User: A glutamine in a target loop meets several residues of this nanobody. The target is the protein annotated as dinitrogenase iron-molybdenum cofactor, from Enterobacterales.

Target sequence: MITAIPVNDDRVANHFTKASHLVLVDERGVELSRTENPALGADCSGKRKLVDLLVQQQVSRVVVRNIGERMLGKLLGHQIAVYQTDCGRRLFTELCDPDTRVLTELNKPEQGTPVL

Starting nanobody: QVQLVESGGGLVQPGGSLRLSCAASGSTISDYSVGWYRQAPGEQRESVASMSSDGYTVYADSVKGRFTISRDNAKNTVALQMNSLKPEDTAVYYCHARRLLRGELYDYWGQGTQVTVSS

In silico complex, binder last:
């Protein structure tokens, strides 16, 4: 199981498509890789590259604070689980502790923010 | 619960074409993300092509423009058209189906079909 977490300076980014980097972690929370977010500052081309990256890297789960409705729909269509955290700018490593995290599954596109 | 059976593999010369087919049974795959993966000896399995339930396709960079994934929900099948084949495409190709259901991720794999591209 590979989880993608959008980060700024190792903290969970406010918006999935506006994060500077994506950290990929295994099921134990160990960092597998870190890449620049292709969607940063981007038009539709960058958002497509972000989806392509997640699928090519075999990501099965994403943890976000906020995600747009269209992006959420694309991830769900690829059967990528999307979880929302309500915590502020926490270190991404804190999401690996089941005792301290609060995660809400987003399983319908309309649970994303409309038009960003 | 879903069984996947690949067919269409074989030996082909460089520049040739093959069409892989995957028959699904046990459930319909219309709500599934489907795809093809490949694994060469001593290497990790890699994604080749993927299609979301809504028809959004993703390809590995190494196969873009040469391979085409398709599905037929009425026949419950997935296909991979492989054109302009290269020796580096030699691998076992696996059909894959994925469903997220009630927060659980279910992955189903076929047994694989060998594709060999050689002179």
């Amino acid at each position: 199981m590979i989880t993608a977490i959008p980060v700024n300076d190792d903290r969970v980014a406010n918006h999935f498509t506006k994060a500077s980097h994506l950290v990929l972690v295994d099921e134990r929370g160990v960092e597998l890789s870190r890449t620049e977010n292709p969607a940063l500052g981007a038009d539709c081309s960058g958002k497509r590259k972000l989806v392509d990256l997640l699928v090519q890297q075999q990501v099965s789960r994403v943890v976000v604070r906020n995600i747009g409705e269209r992006m959420l729909g694309k991830l769900l269509g690829h059967q990528i689980a999307v979880y929302q955290t309500d915590c502020g700018r926490r270190l991404f490593t804190e999401l690996c502790d089941p005792d301290t995290r609060v995660l809400t599954e987003l399983n319908k596109p309309e649970q994303g923010t409309p038009v960003l | 619960q879903v069984q996947l059976v690949e067919s269409g593999g074989g030996l082909v010369q460089p520049g040739g074409s093959l069409r892989l087919s995957c028959a699904a049974s046990g459930s319909t795959i219309s709500d599934y993300s489907v795809g093809w993966y490949r694994q060469a000896p001593g290497e990790q399995r890699e994604s080749v092509a993927s299609m979301s339930s809504d028809g959004y396709t993703v390809y590995a960079d190494s196969v873009k423009g040469r391979f085409t994934i398709s599905r037929d929900n009425a026949k419950n099948t997935v296909a991979l058209q492989m054109n302009s084949l290269k020796p580096e495409d030699t691998a076992v190709y696996y059909c894959h189906a994925r469903r997220l259901l009630r927060g659980e991720l279910y992955d189903y794999w076929g047994q694989g079909t060998q594709v060999t591209v050689s002179s």

How should I read the results?

Advisor: All structures and binding outcomes here are computed predictions, not measurements. Numbering runs sequentially along each chain, so that glutamine is Gln79. Substitutions are always in the binder, and each variant is compared with the baseline, the best design so far.

User: What does L100T do in CDR3?

Advisor: It ranks worse. Binder Leu100 lies against target Gln79 and Ala81, with a backbone hydrogen bond to Gln79. Threonine gives no reliable pose, suggesting that this patch needs a longer hydrophobic side chain.

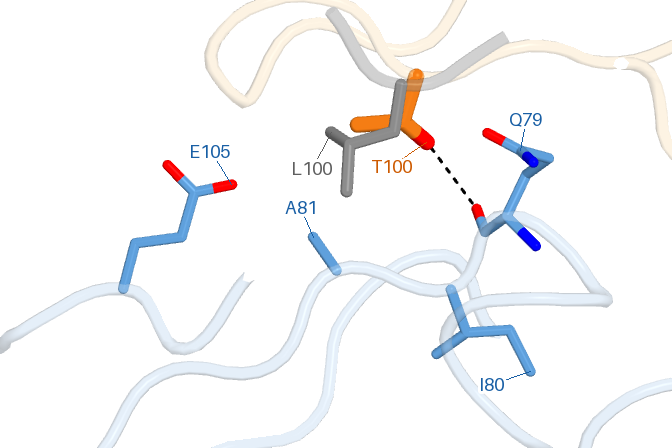
L100T beside target Gln79 and Ala81, with the old side chain gray, the new one orange and target residues blue. These views use one predicted model apiece and draw its polar contacts as dashes; the description keeps to bonds found in a majority of the models.

User: And R98W, in the same loop?

Advisor: This is predicted to be damaging. Binder Arg98 rests on target Gln79, whereas tryptophan leaves the placement uncertain. A rigid ring may be a poor substitute for the flexible, charged chain.

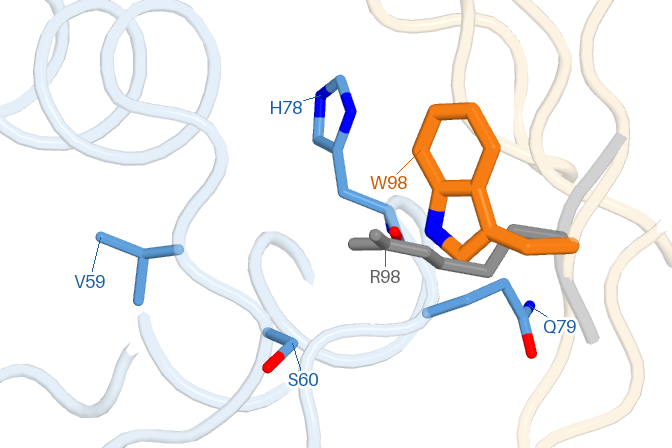
R98W overlaid on the baseline pose, near target Ser60 and Gln79.

User: What about Y56E in CDR2?

Advisor: It ranks far better and becomes the baseline. Binder Tyr56 touches target Arg48, Val51 and His78, and hydrogen-bonds to Arg48. Glutamate instead forms a salt bridge with target Lys74. Charge pairing in this basic pocket probably outweighs both the ring's contacts and a lost backbone hydrogen bond between binder Arg45 and target Gln58.

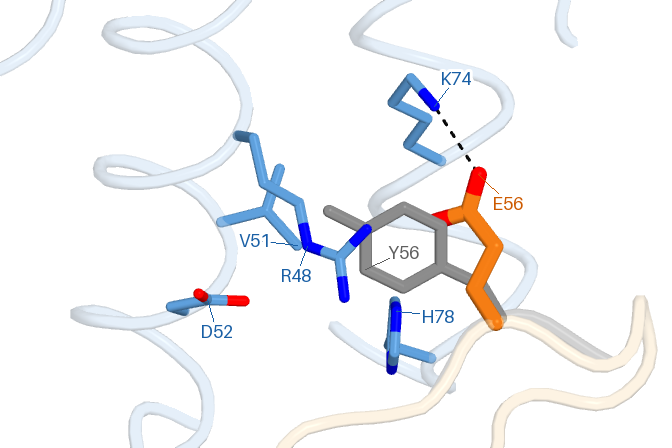
Y56E among target Arg48, Lys74 and His78.

User: How does G103H fare in CDR3?

Advisor: Far worse, with no dependable pose. Binder Gly103 makes a backbone hydrogen bond to target Glu105, and a side chain may crowd that approach or restrict the loop's shape.

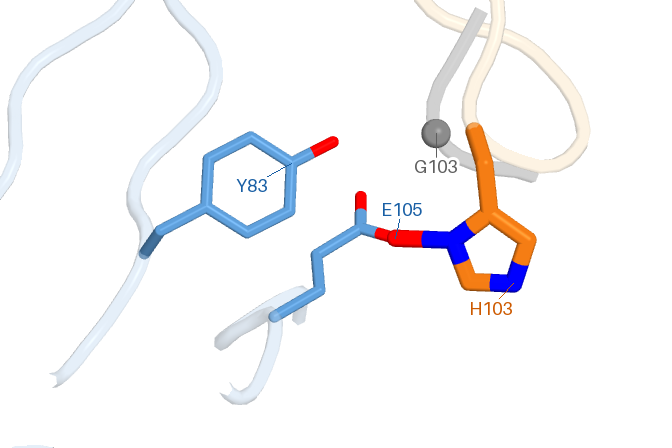
G103H near target Tyr83 and Glu105.

User: What happens with V58R in CDR2?

Advisor: The variant ranks worse despite new contacts. Binder Val58 sits on target Asp52, Val55 and Gln56. Arginine makes a salt bridge with Asp52 and hydrogen bonds to His78 and the Arg48 backbone, but approaches the target's positive Arg48 and Lys74. Binder Asp31 and Tyr59 also lose backbone hydrogen bonds. Repulsion and those losses may cancel the gains.

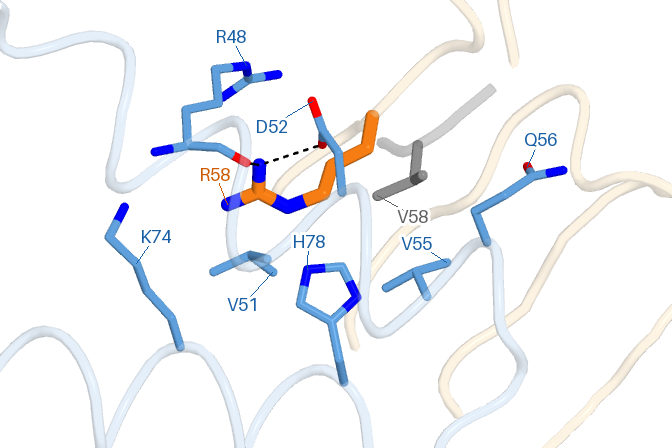
V58R among target Arg48, Asp52, Lys74 and His78.

User: And R98V?

Advisor: It is predicted to be very damaging. The nanobody adopts a different pose, with valine against target Tyr83 and Leu103 instead of Gln79. Arginine may help hold the original orientation.

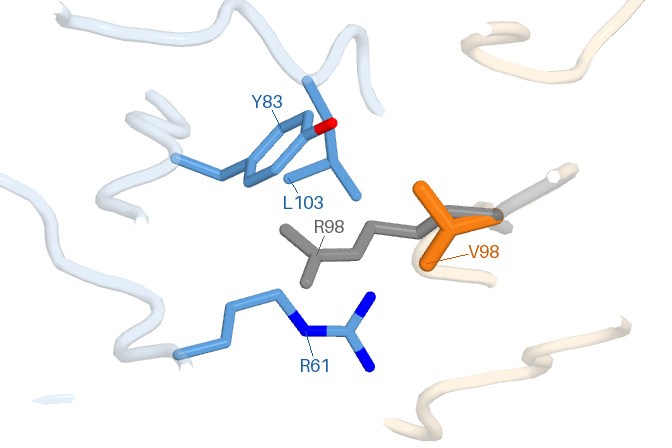
R98V near target Tyr83 and Leu103, with the baseline binder overlaid on the new pose.

User: What does G103E do?

Advisor: It ranks far worse, and the placement becomes uncertain. Glutamate adds bulk where glycine's backbone meets target Glu105, and the like charges could also repel.

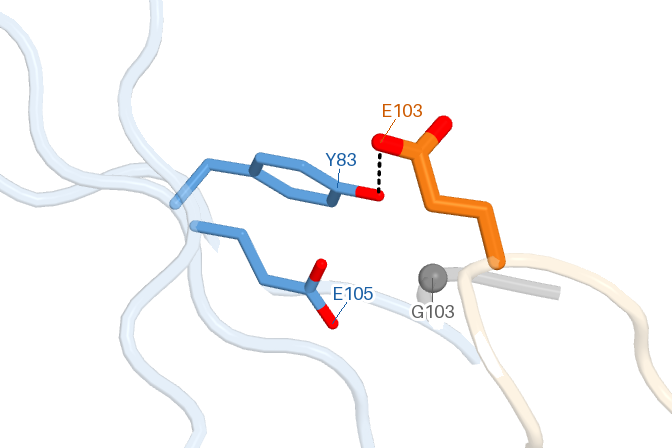
G103E near target Tyr83 and Glu105.

User: What about S52K in CDR2?

Advisor: The prediction is strongly damaging, with no credible pose. Binder Ser52 fits against target Gly77 and His78. Lysine is probably too long there, and brings positive charge toward target Lys74.

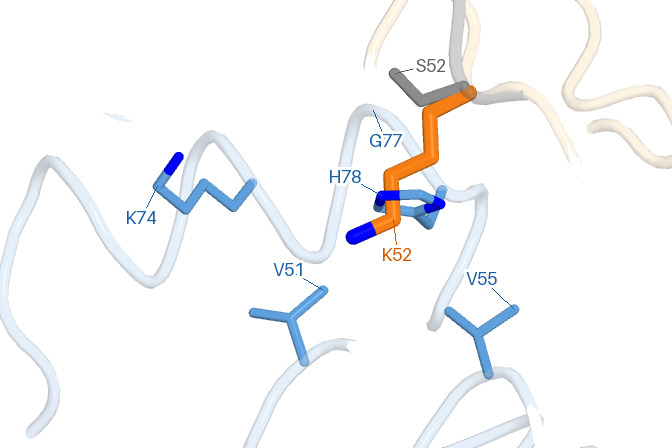
S52K overlaid on the baseline pose, near target Lys74, Gly77 and His78.

User: How does Y32L in CDR1 compare?

Advisor: It is predicted to be tolerated, leaving the baseline unchanged. Both side chains only graze target Gln79, which may explain the indifference. Binder Glu56 gains a hydrogen bond to target His78 without a clear benefit.

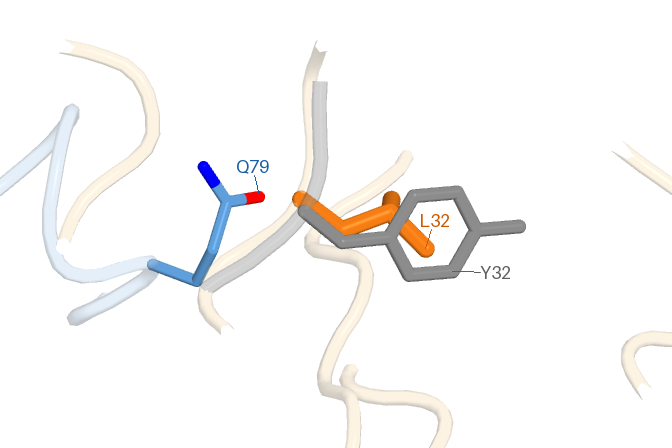
Y32L beside target Gln79.

User: And its neighbour, S33E?

Advisor: That ranks far worse. Binder Ser33 nestles against target His78 and Gln79, while glutamate yields no trustworthy pose. The space probably cannot take a longer, charged side chain.

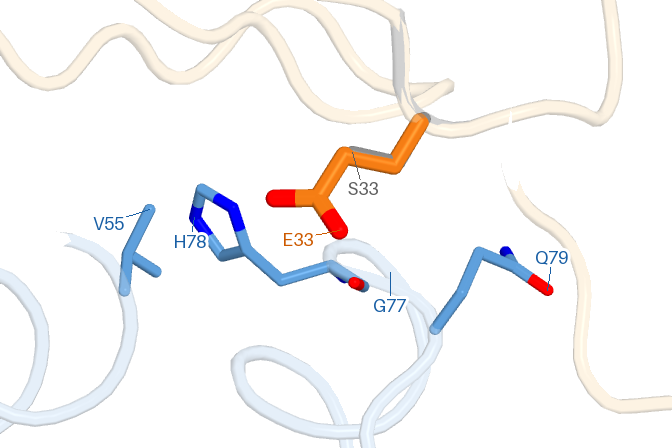
S33E overlaid on the baseline pose, near target His78 and Gln79.

User: What comes of R98H?

Advisor: A far worse ranking, without a reliable placement. Histidine is shorter and mostly neutral, so it may fail to reproduce arginine's fit against target Gln79.

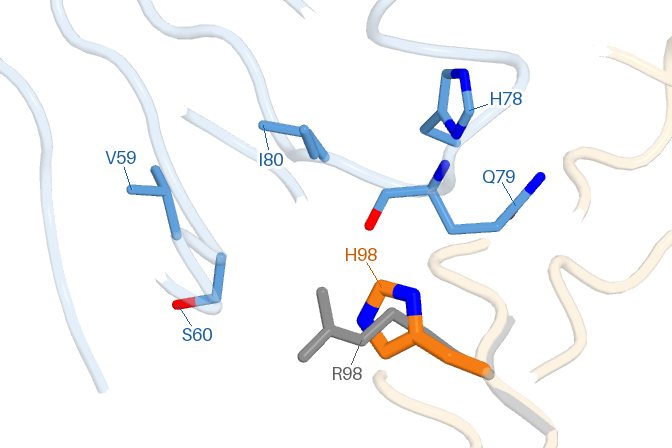
R98H overlaid on the baseline pose, near target Ser60 and Gln79.

User: What about L105A in CDR3?

Advisor: It is predicted to be advantageous and is carried forward. Alanine still touches target Ser60, as leucine does. Meanwhile, binder Arg98 reaches Ser60, Leu100 meets target Ile80, and Glu56 hydrogen-bonds to target His78. Trimming the side chain may let its neighbours settle closer.

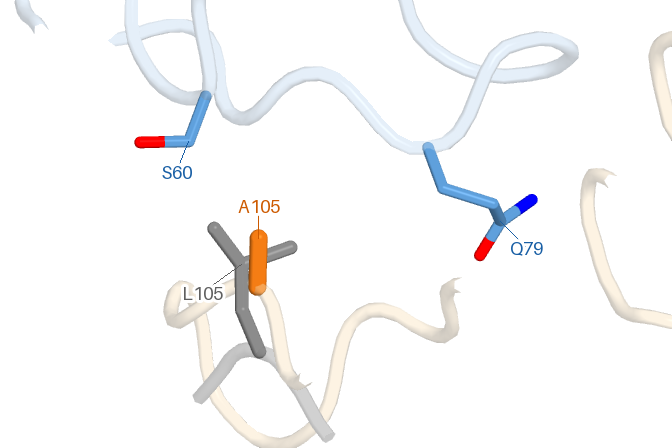
L105A beside target Ser60 and Gln79.

User: How does L100E fare?

Advisor: It ranks far worse and gives no dependable pose. Binder Leu100 now covers target Gln79, Ile80 and Ala81. Burying a charge on this largely nonpolar patch is likely costly, consistent with threonine's result.

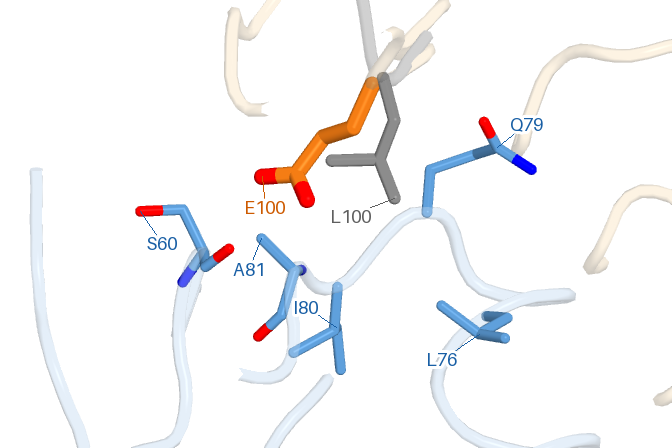
L100E overlaid on the baseline pose, near target Gln79, Ile80 and Ala81.

User: And Y59F in CDR2?

Advisor: The ranking is about the same, so tyrosine stays. The backbone hydrogen bond to target Gln56 survives, suggesting that the hydroxyl is dispensable, although binder Val58 loses touch with Gln56.

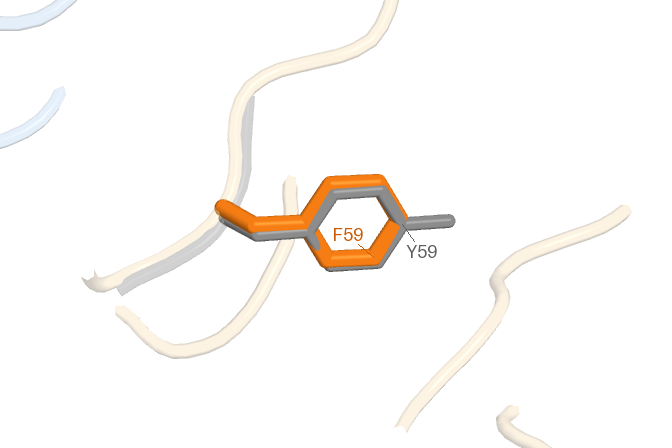
Y59F, with no target residue close enough to be drawn.

User: What does S53I do in CDR2?

Advisor: It ranks better and joins the baseline. Isoleucine keeps the backbone-to-backbone hydrogen bond with target Gly77 and trades serine's additional hydrogen bond for packing against Gly77 and Gln79. That snug fit seems to outweigh the trade, along with lost backbone hydrogen bonds from binder Asp31 to target Gln79 and binder Thr57 to target Arg48.

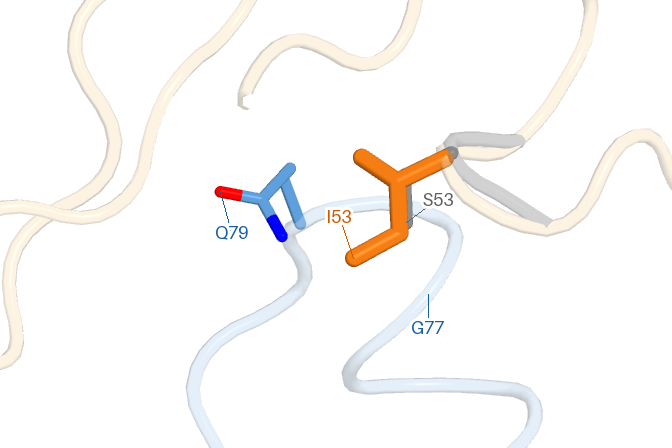
S53I beside target Gly77 and Gln79.

User: What about R98D?

Advisor: This is predicted to be severely damaging, leaving the pose unresolved. Binder Arg98 now hydrogen-bonds to the backbone of target Val59 and rests on Ser60 and Gln79. Aspartate lacks both its reach and its hydrogen-bond donors.

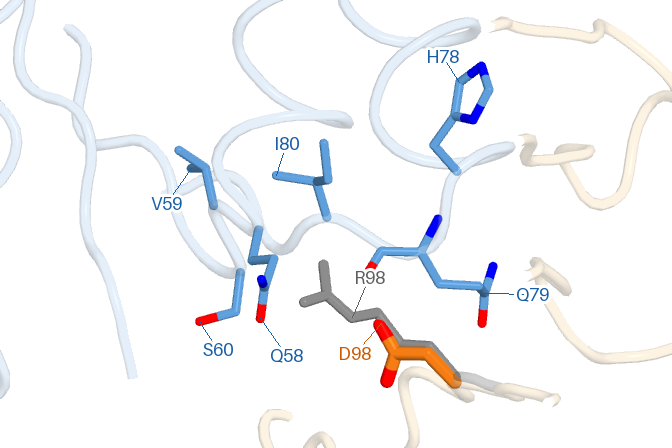
R98D overlaid on the baseline pose, near target Val59, Ser60 and Gln79.

User: How does S52K fare on this baseline?

Advisor: Again it ranks far worse, with no reliable pose. Binder Ser52 still sits against target Gly77 and His78, and the intervening substitutions apparently make no room for lysine.

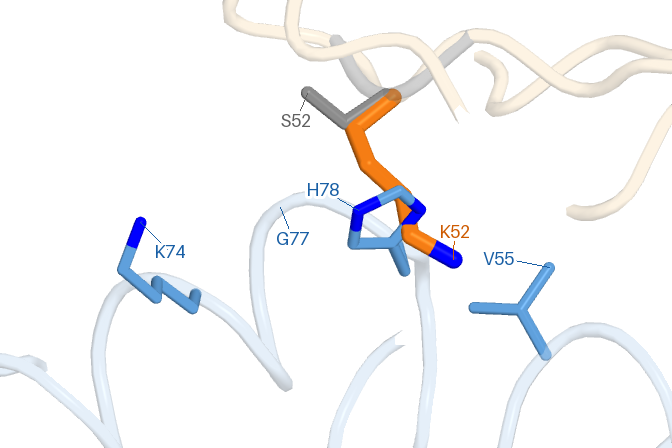
S52K overlaid on the baseline pose, near target Lys74, Gly77 and His78.

User: And A105V?

Advisor: Valine is predicted to be tolerated, and alanine stays. Alanine now only brushes target Ser60 and Gln79. Valine presses more closely on Ser60, but binder Leu100 loses contact with target Ile80, so the effects may cancel.

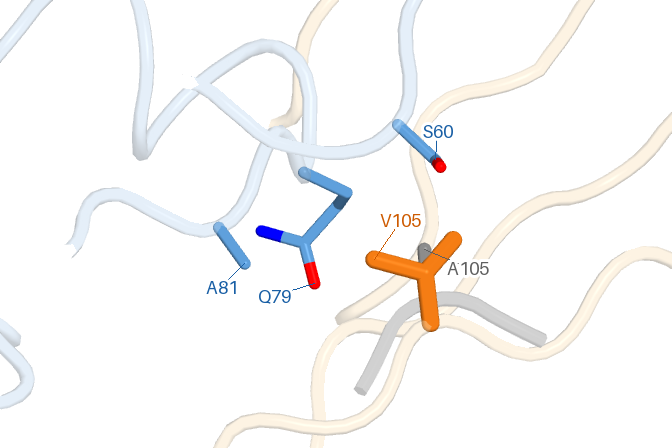
A105V near target Ser60 and Gln79.

User: What does G103V do?

Advisor: It ranks worse. Binder Gly103 now makes its backbone hydrogen bond to target Tyr83. Valine keeps that bond and adds packing on target Tyr83 and Glu105, so the contacts do not explain the decline. The loop may need glycine's flexibility, which would also fit the histidine and glutamate results.

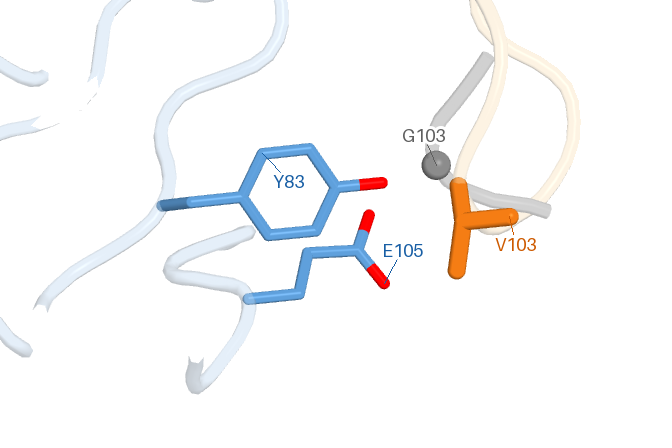
G103V beside target Tyr83 and Glu105.

User: Which design is best overall?

Advisor: The one carrying Y56E, L105A and S53I. It ranks far better than the start and has a confidently predicted interface.

Final sequence: QVQLVESGGGLVQPGGSLRLSCAASGSTISDYSVGWYRQAPGEQRESVASMSIDGETVYADSVKGRFTISRDNAKNTVALQMNSLKPEDTAVYYCHARRLLRGEAYDYWGQGTQVTVSS

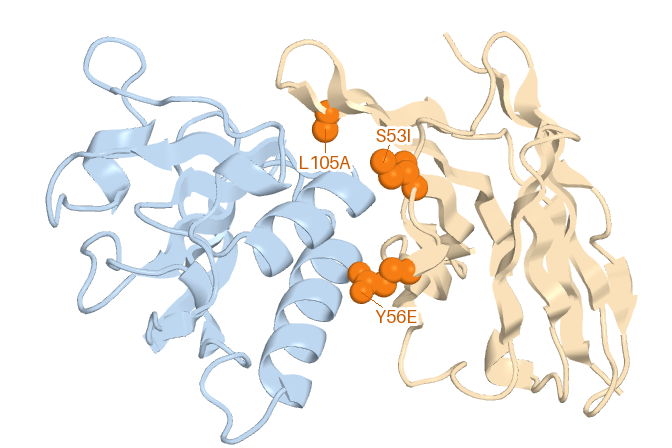
The final complex, with the target pale blue, the binder pale orange and the side chains that differ from the start as orange spheres.

User: What does this target want from a binder?

Advisor: The predictions favor close coverage of the target stretch from Gly77 to Ala81, with an acidic side chain at binder position 56 pairing with target Lys74 and His78. On the binder, they favor small serines at 33 and 52, isoleucine at 53 against target Gly77 and Gln79, and valine at 58 on the target helix. In CDR3, they favor arginine at 98 reaching target Val59 and Ser60, hydrophobic leucine at 100, glycine at 103, and alanine or valine at 105. Binder positions 32 and 59 accept the substitutions tried.

They argue against long, charged side chains at binder positions 33 and 52, positive charge near target Arg48 and Lys74, polar residues at binder position 100, and replacing binder Arg98 or Gly103. Extra contacts alone do not guarantee stronger predicted binding.